The target is a TrfB transcriptional repressor protein domain-containing protein from Variovorax, possibly just one domain of it.

Target sequence: MTRSEFNALSKRARLRATLSRDAAYMVLVGGVRPGIAAREVGTTPQALTNTLRKLRDAMKESTAHSRTHAAADHHVGS

Its site is mostly helical, mixing charged side chains with an aromatic and aliphatic patch. The binder is an 83-residue helical minibinder.

Starting design: SEEEALREMRILFFLGRIFIKRAGKEELKSKALKNFYNAARKLSSLLEKGASDKTIKKEMKKLAKAFEAFSPKDRKEFSRYLQ

Nothing here is measured, and every structure and effect on binding is a model's prediction. Each candidate makes one or more edits to the incumbent, the best binder so far.

## Candidate 1: R10Q

Is R10Q better, worse or a tie? Worse, by prediction. Glutamine removes a positive charge from binder helix 1. Neither this candidate nor the starting design is placed reliably on the target, so contacts cannot explain the drop.

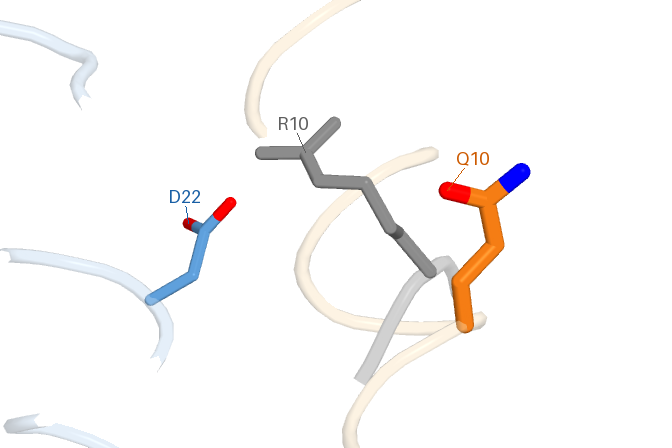
R10Q is shown with target D22, with the old side chain gray, the new one orange and the target blue. Dashes in these pictures mark polar contacts in a single prediction; the discussion ignores those that don't recur across predictions.

## Candidate 2: R22K

What is the net effect of R22K on binding? None is predicted. Lysine keeps the positive charge at this helix 1 position, and how the binder docks remains uncertain.

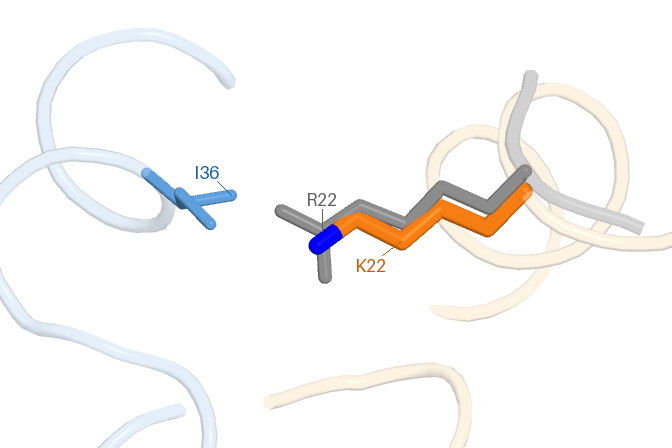
R22K is shown with target I36.

## Candidate 3: E4N

Does E4N bind worse than the incumbent? No, they are predicted to be comparable. An acid early in helix 1 becomes a shorter, neutral amide, still without a dependable model of the interface.

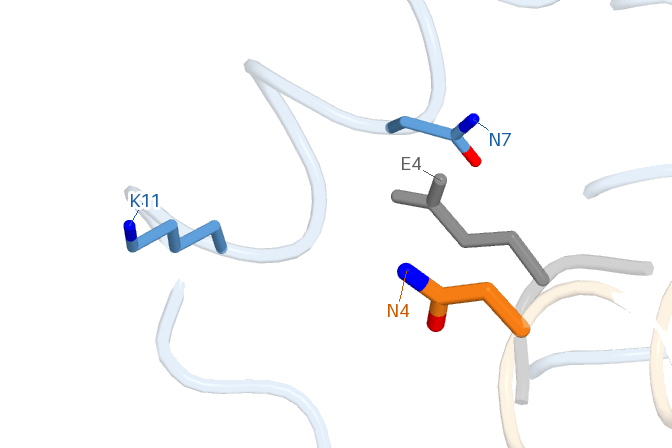
E4N is shown with target N7 and K11.

## Candidate 4: R17L and L82I

Do R17L and L82I together leave binding about equal? No, predicted binding is worse. Helix 1 loses a charge and helix 4 gains a side chain branched near the backbone. With the docking unresolved and the edits paired, neither can be singled out.

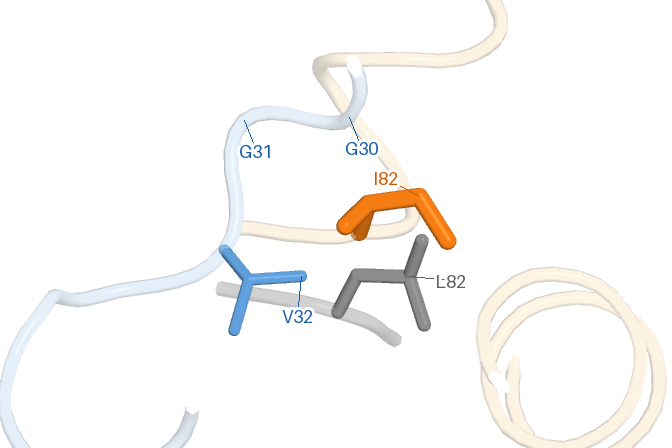
L82I is shown with target G30, G31 and V32.

## Candidate 5: R10K

How does R10K affect affinity? The model shows no discernible effect. Lysine ties where glutamine loses, hinting that positive charge helps at binder position 10, though no trustworthy contacts confirm it. The starting design remains the incumbent.

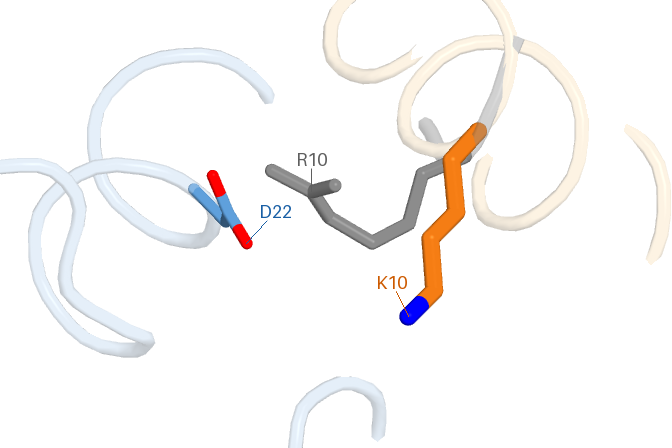
R10K is shown with target D22.

## Candidate 6: A64L

Would A64L boost affinity? Yes, predicted affinity rises, and this becomes the incumbent. The binder now has a well-defined placement, with L64 in helix 3 resting against target R3. Leucine reaches farther than alanine and probably gives the arginine's hydrocarbon stem a surface to lie on.

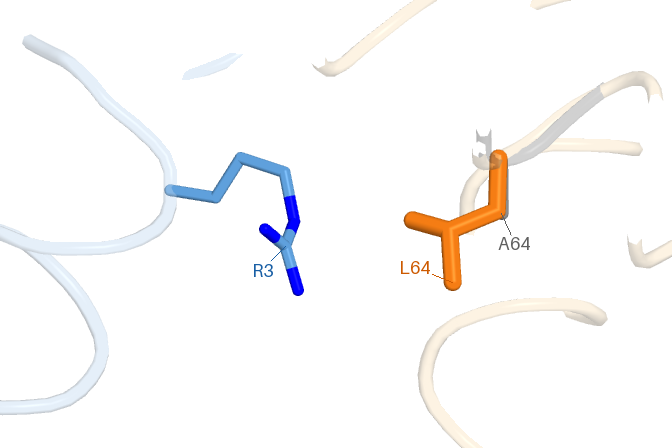
A64L is shown with target R3, with the old binder laid onto the new pose.

## Candidate 7: F78L

Does F78L come out better, worse or tied? Far worse, in the prediction. F78 in helix 4 only grazes target G30, yet with leucine the docking becomes uncertain again. So light a contact hardly explains the loss; the ring may also support the binder's own fold.

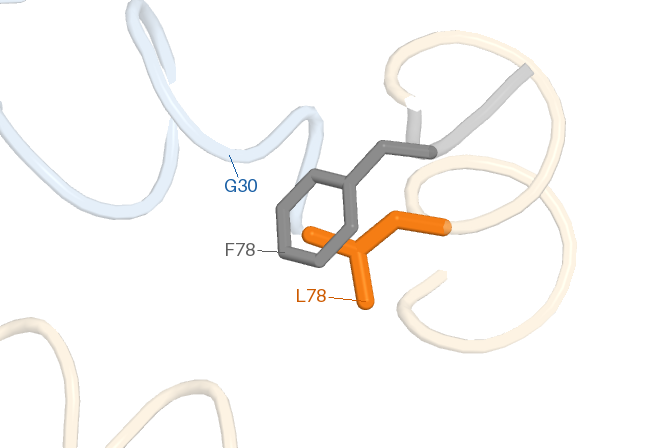
F78L is shown with target G30.

## Candidate 8: E68D

What does E68D do to binding overall? It brings a large predicted gain and is carried forward. In helix 3, glutamate both lies against target R3 and forms a salt bridge with it, whereas aspartate keeps just the bridge. Elsewhere, binder R17 loses its salt bridge to target E40. The shorter acid may hold R3 in a better geometry, but the contacts alone do not explain the gain.

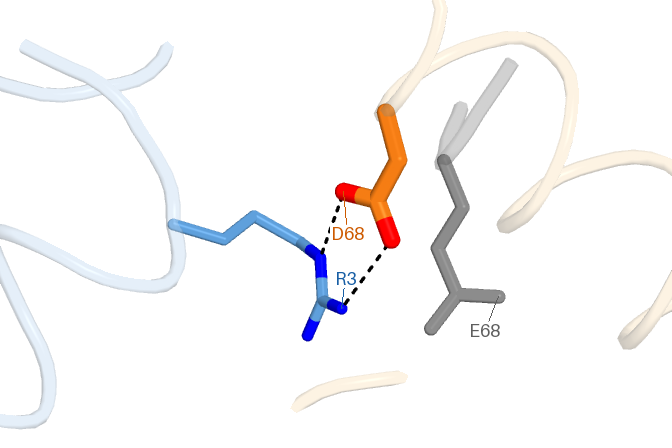
E68D is shown with target R3.

## Candidate 9: I11F

Is I11F a weaker binder than the incumbent? Yes, it is predicted to be far weaker. I11 in helix 1 sits against target D22 and Y25, and with phenylalanine the model finds no convincing placement. The ring is probably too bulky for that space.

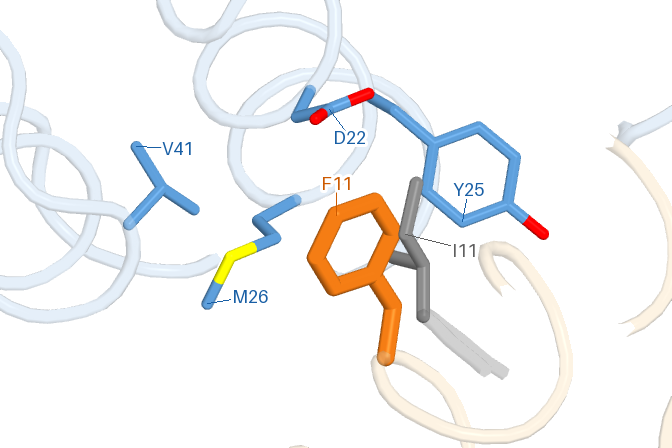
I11F is shown with target D22, Y25, M26 and V41.

## Candidate 10: E8Q

Do E8Q and the incumbent bind about equally? No, modelled binding is far worse. E8 in helix 1 lies against target R3 and Y25, forms a salt bridge with R3, and hydrogen-bonds to N7 and Y25. Glutamine retains only the N7 bond and the Y25 packing.

Binder E4 gains contact with target R21, but binder R7 and L15 lose their packing against target A17 and G30, respectively. Since glutamine is similar in size, the charged carboxylate is probably what organizes this region.

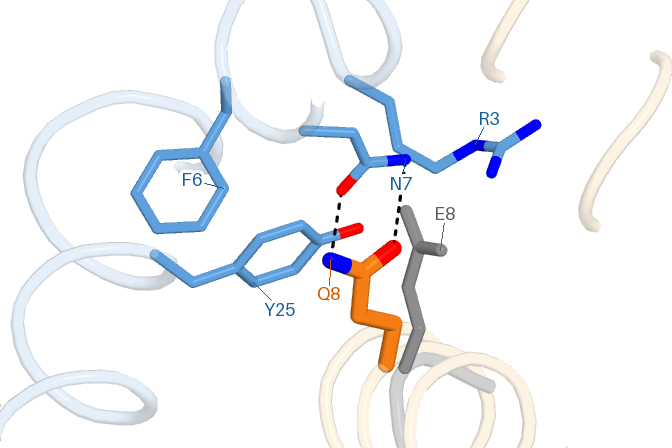
E8Q is shown with target R3, F6, N7 and Y25.

## Candidate 11: I11L and F14R

How do I11L and F14R together affect affinity? Predicted affinity increases, and both helix 1 edits join the incumbent. L11 meets target D22 and Y25 as isoleucine does. Position 14 trades packing against target M26 and E40 for a hydrogen bond to the E40 backbone, which suits arginine, a long hydrogen-bond donor. This candidate alone cannot divide the credit.

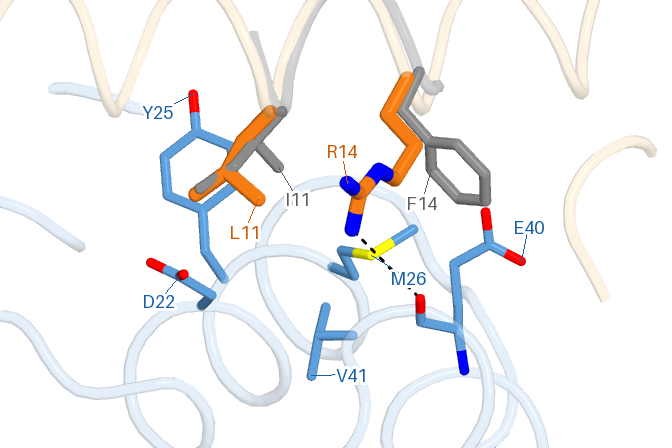
I11L and F14R are shown with target D22, Y25, M26, E40 and V41.

## Candidate 12: I18L

Would I18L raise affinity? No, computed affinity stays level. I18 in helix 1 brushes target M26, and leucine also skims V32 and E40. These contacts seem too light to matter, and the edit is not kept.

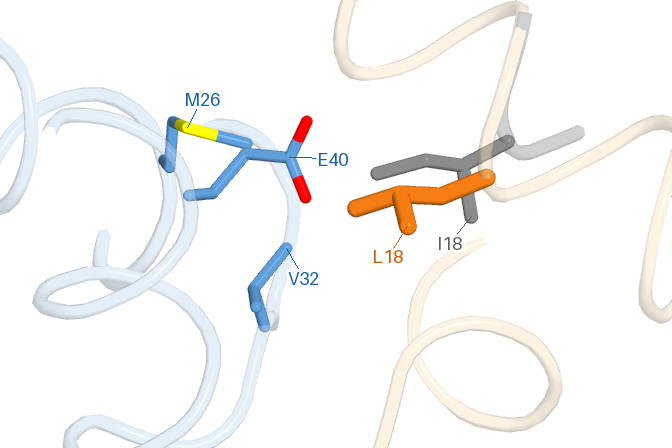
I18L is shown with target M26, V32 and E40.

## Candidate 13: I18L and S79K

Is I18L with S79K better, worse or a tie? A predicted tie, so the incumbent stands. L18 makes the same glancing contacts. In helix 4, S79 scarcely reaches target G30 and G31, while lysine lies against G31 and hydrogen-bonds to the target's L28 backbone, to no evident benefit.

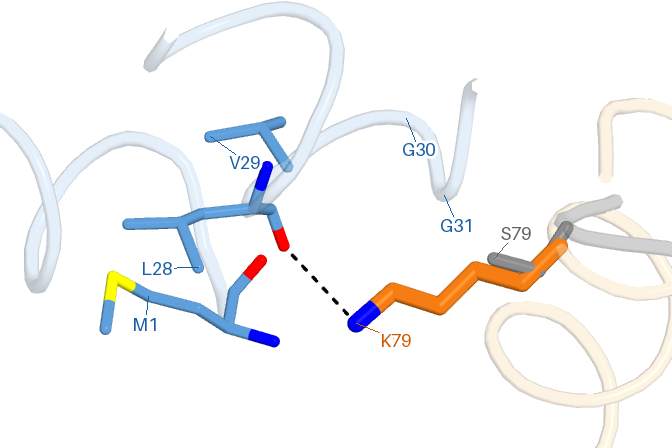
S79K is shown with target M1, L28, V29, G30 and G31.

## Candidate 14: F67V

What is the net effect of F67V on binding? The model finds none. F67 in helix 3 presses against target R3 and V29, whereas the smaller valine only brushes R3. The ring's packing appears dispensable, though the incumbent keeps it.

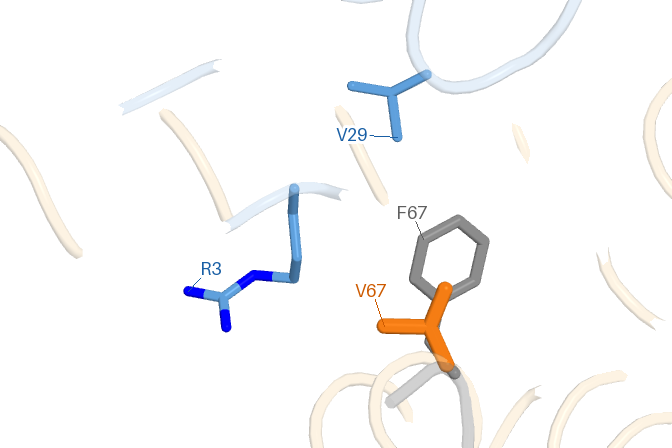
F67V is shown with target R3 and V29.

## Candidate 15: E26D and S79K

Do E26D and S79K weaken binding? No, predicted binding is comparable. Binder position 26 lies in a loop, where neither acid has lasting contact with the target. K79 again reaches the target's L28 backbone, here resting on both G30 and G31.

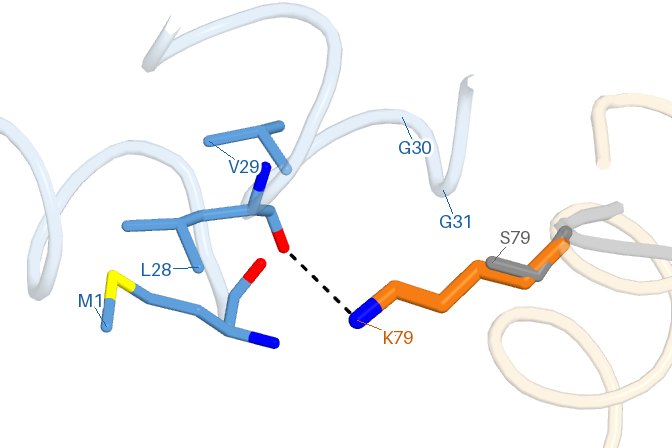
S79K is shown with target M1, L28, V29, G30 and G31.

## Candidate 16: S79K

Does S79K alone bind about as well as the incumbent? Yes, according to the model, and serine stays. The hydrogen bond to target L28 and the packing against G31 recur. Restraining a flexible lysine and stripping its water may cost as much as these contacts return.

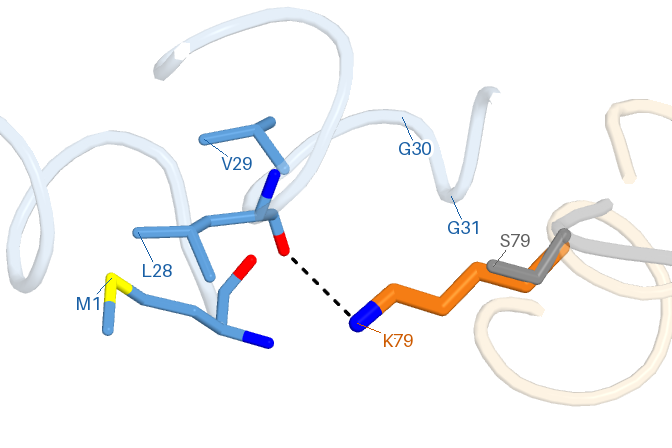
S79K is shown with target M1, L28, V29, G30 and G31.

## Candidate 17: D68W

What does D68W do to affinity? Predicted affinity falls sharply. Tryptophan lies against target R3 but cannot replace aspartate's salt bridge. Binder E8 also loses its hydrogen bond to target N7, and binder R75 and F78 lose their packing against target T2 and G30, respectively. The bulky ring may shift the binder as well as removing a useful charge.

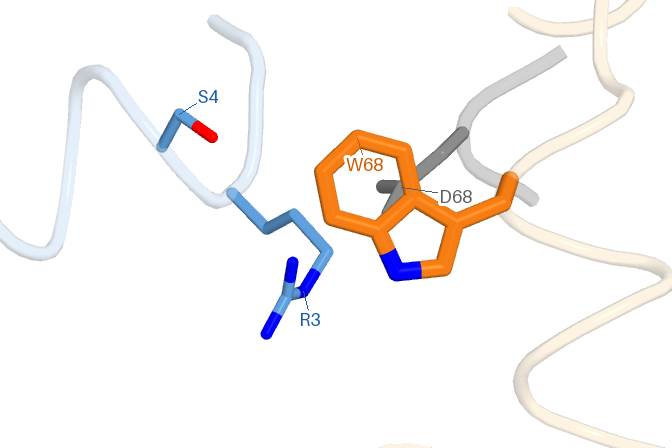
D68W is shown with target R3 and S4.

## Candidate 18: L11I and E27A

Would L11I with E27A boost affinity? No, it is expected to stay level. Isoleucine preserves the packing against target D22 and Y25, and binder loop position 27 has no persistent target contact as either glutamate or alanine.

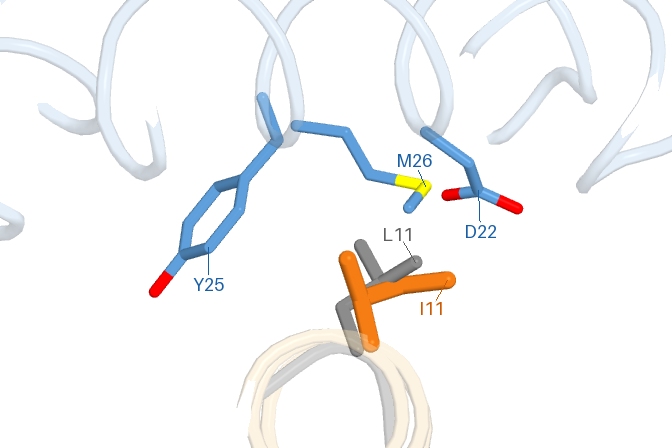
L11I is shown with target D22, Y25 and M26.

## Candidate 19: L11I

Is L11I alone better, worse or a tie? A predicted tie, so leucine stays. Both isomers fit against target D22 and Y25. Because this undoes I11L while keeping R14, it points to F14R as the source of that pair's gain.

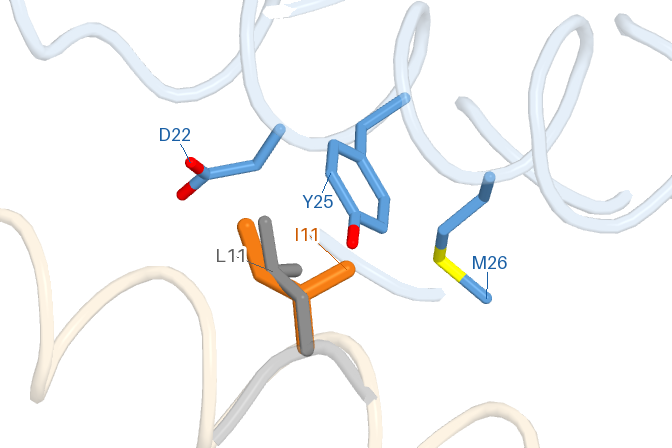
L11I is shown with target D22, Y25 and M26.

## What does this target want from a binder?

The best design overall is candidate 11, which carries I11L, F14R, A64L and E68D. It is predicted to bind far better than the start, with a confidently modelled interface.

Final design: SEEEALREMRLLFRLGRIFIKRAGKEELKSKALKNFYNAARKLSSLLEKGASDKTIKKEMKKLLKAFDAFSPKDRKEFSRYLQ

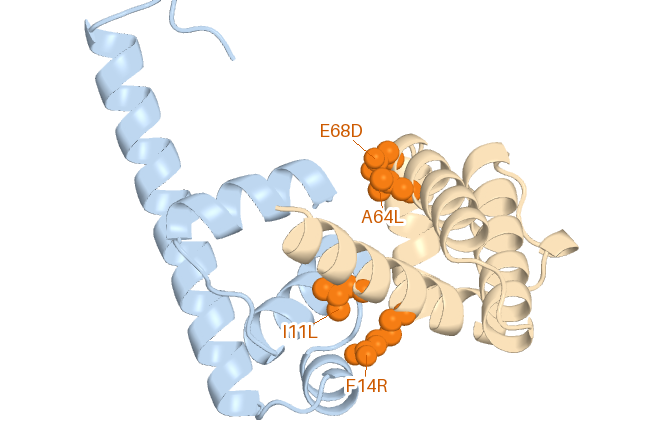
The final complex shows the target in pale blue, the binder in pale orange and the side chains that differ from the start as orange spheres.

The predictions favor surrounding target R3 with acids and a nonpolar surface: glutamate at binder position 8, aspartate at 68 and leucine at 64. E8 also hydrogen-bonds to target N7 and Y25. Along helix 1, they favor leucine or isoleucine at 11, against target D22 and Y25, and arginine at 14, reaching the target's E40 backbone. In helix 4, they favor phenylalanine at 78, beside target G30.

In the final model, binder E4 and R7 also form salt bridges with target R21 and D22, respectively, and binder L15 and L82 lie against target G30, though no candidate isolates their value in this interface.

The edits to avoid, by prediction, are neutralizing E8, putting a large ring at 11 or 68, and shrinking F78 to leucine. Extra contacts from binder positions 18 and 79 bring no computed gain, and position 67 tolerates the smaller valine.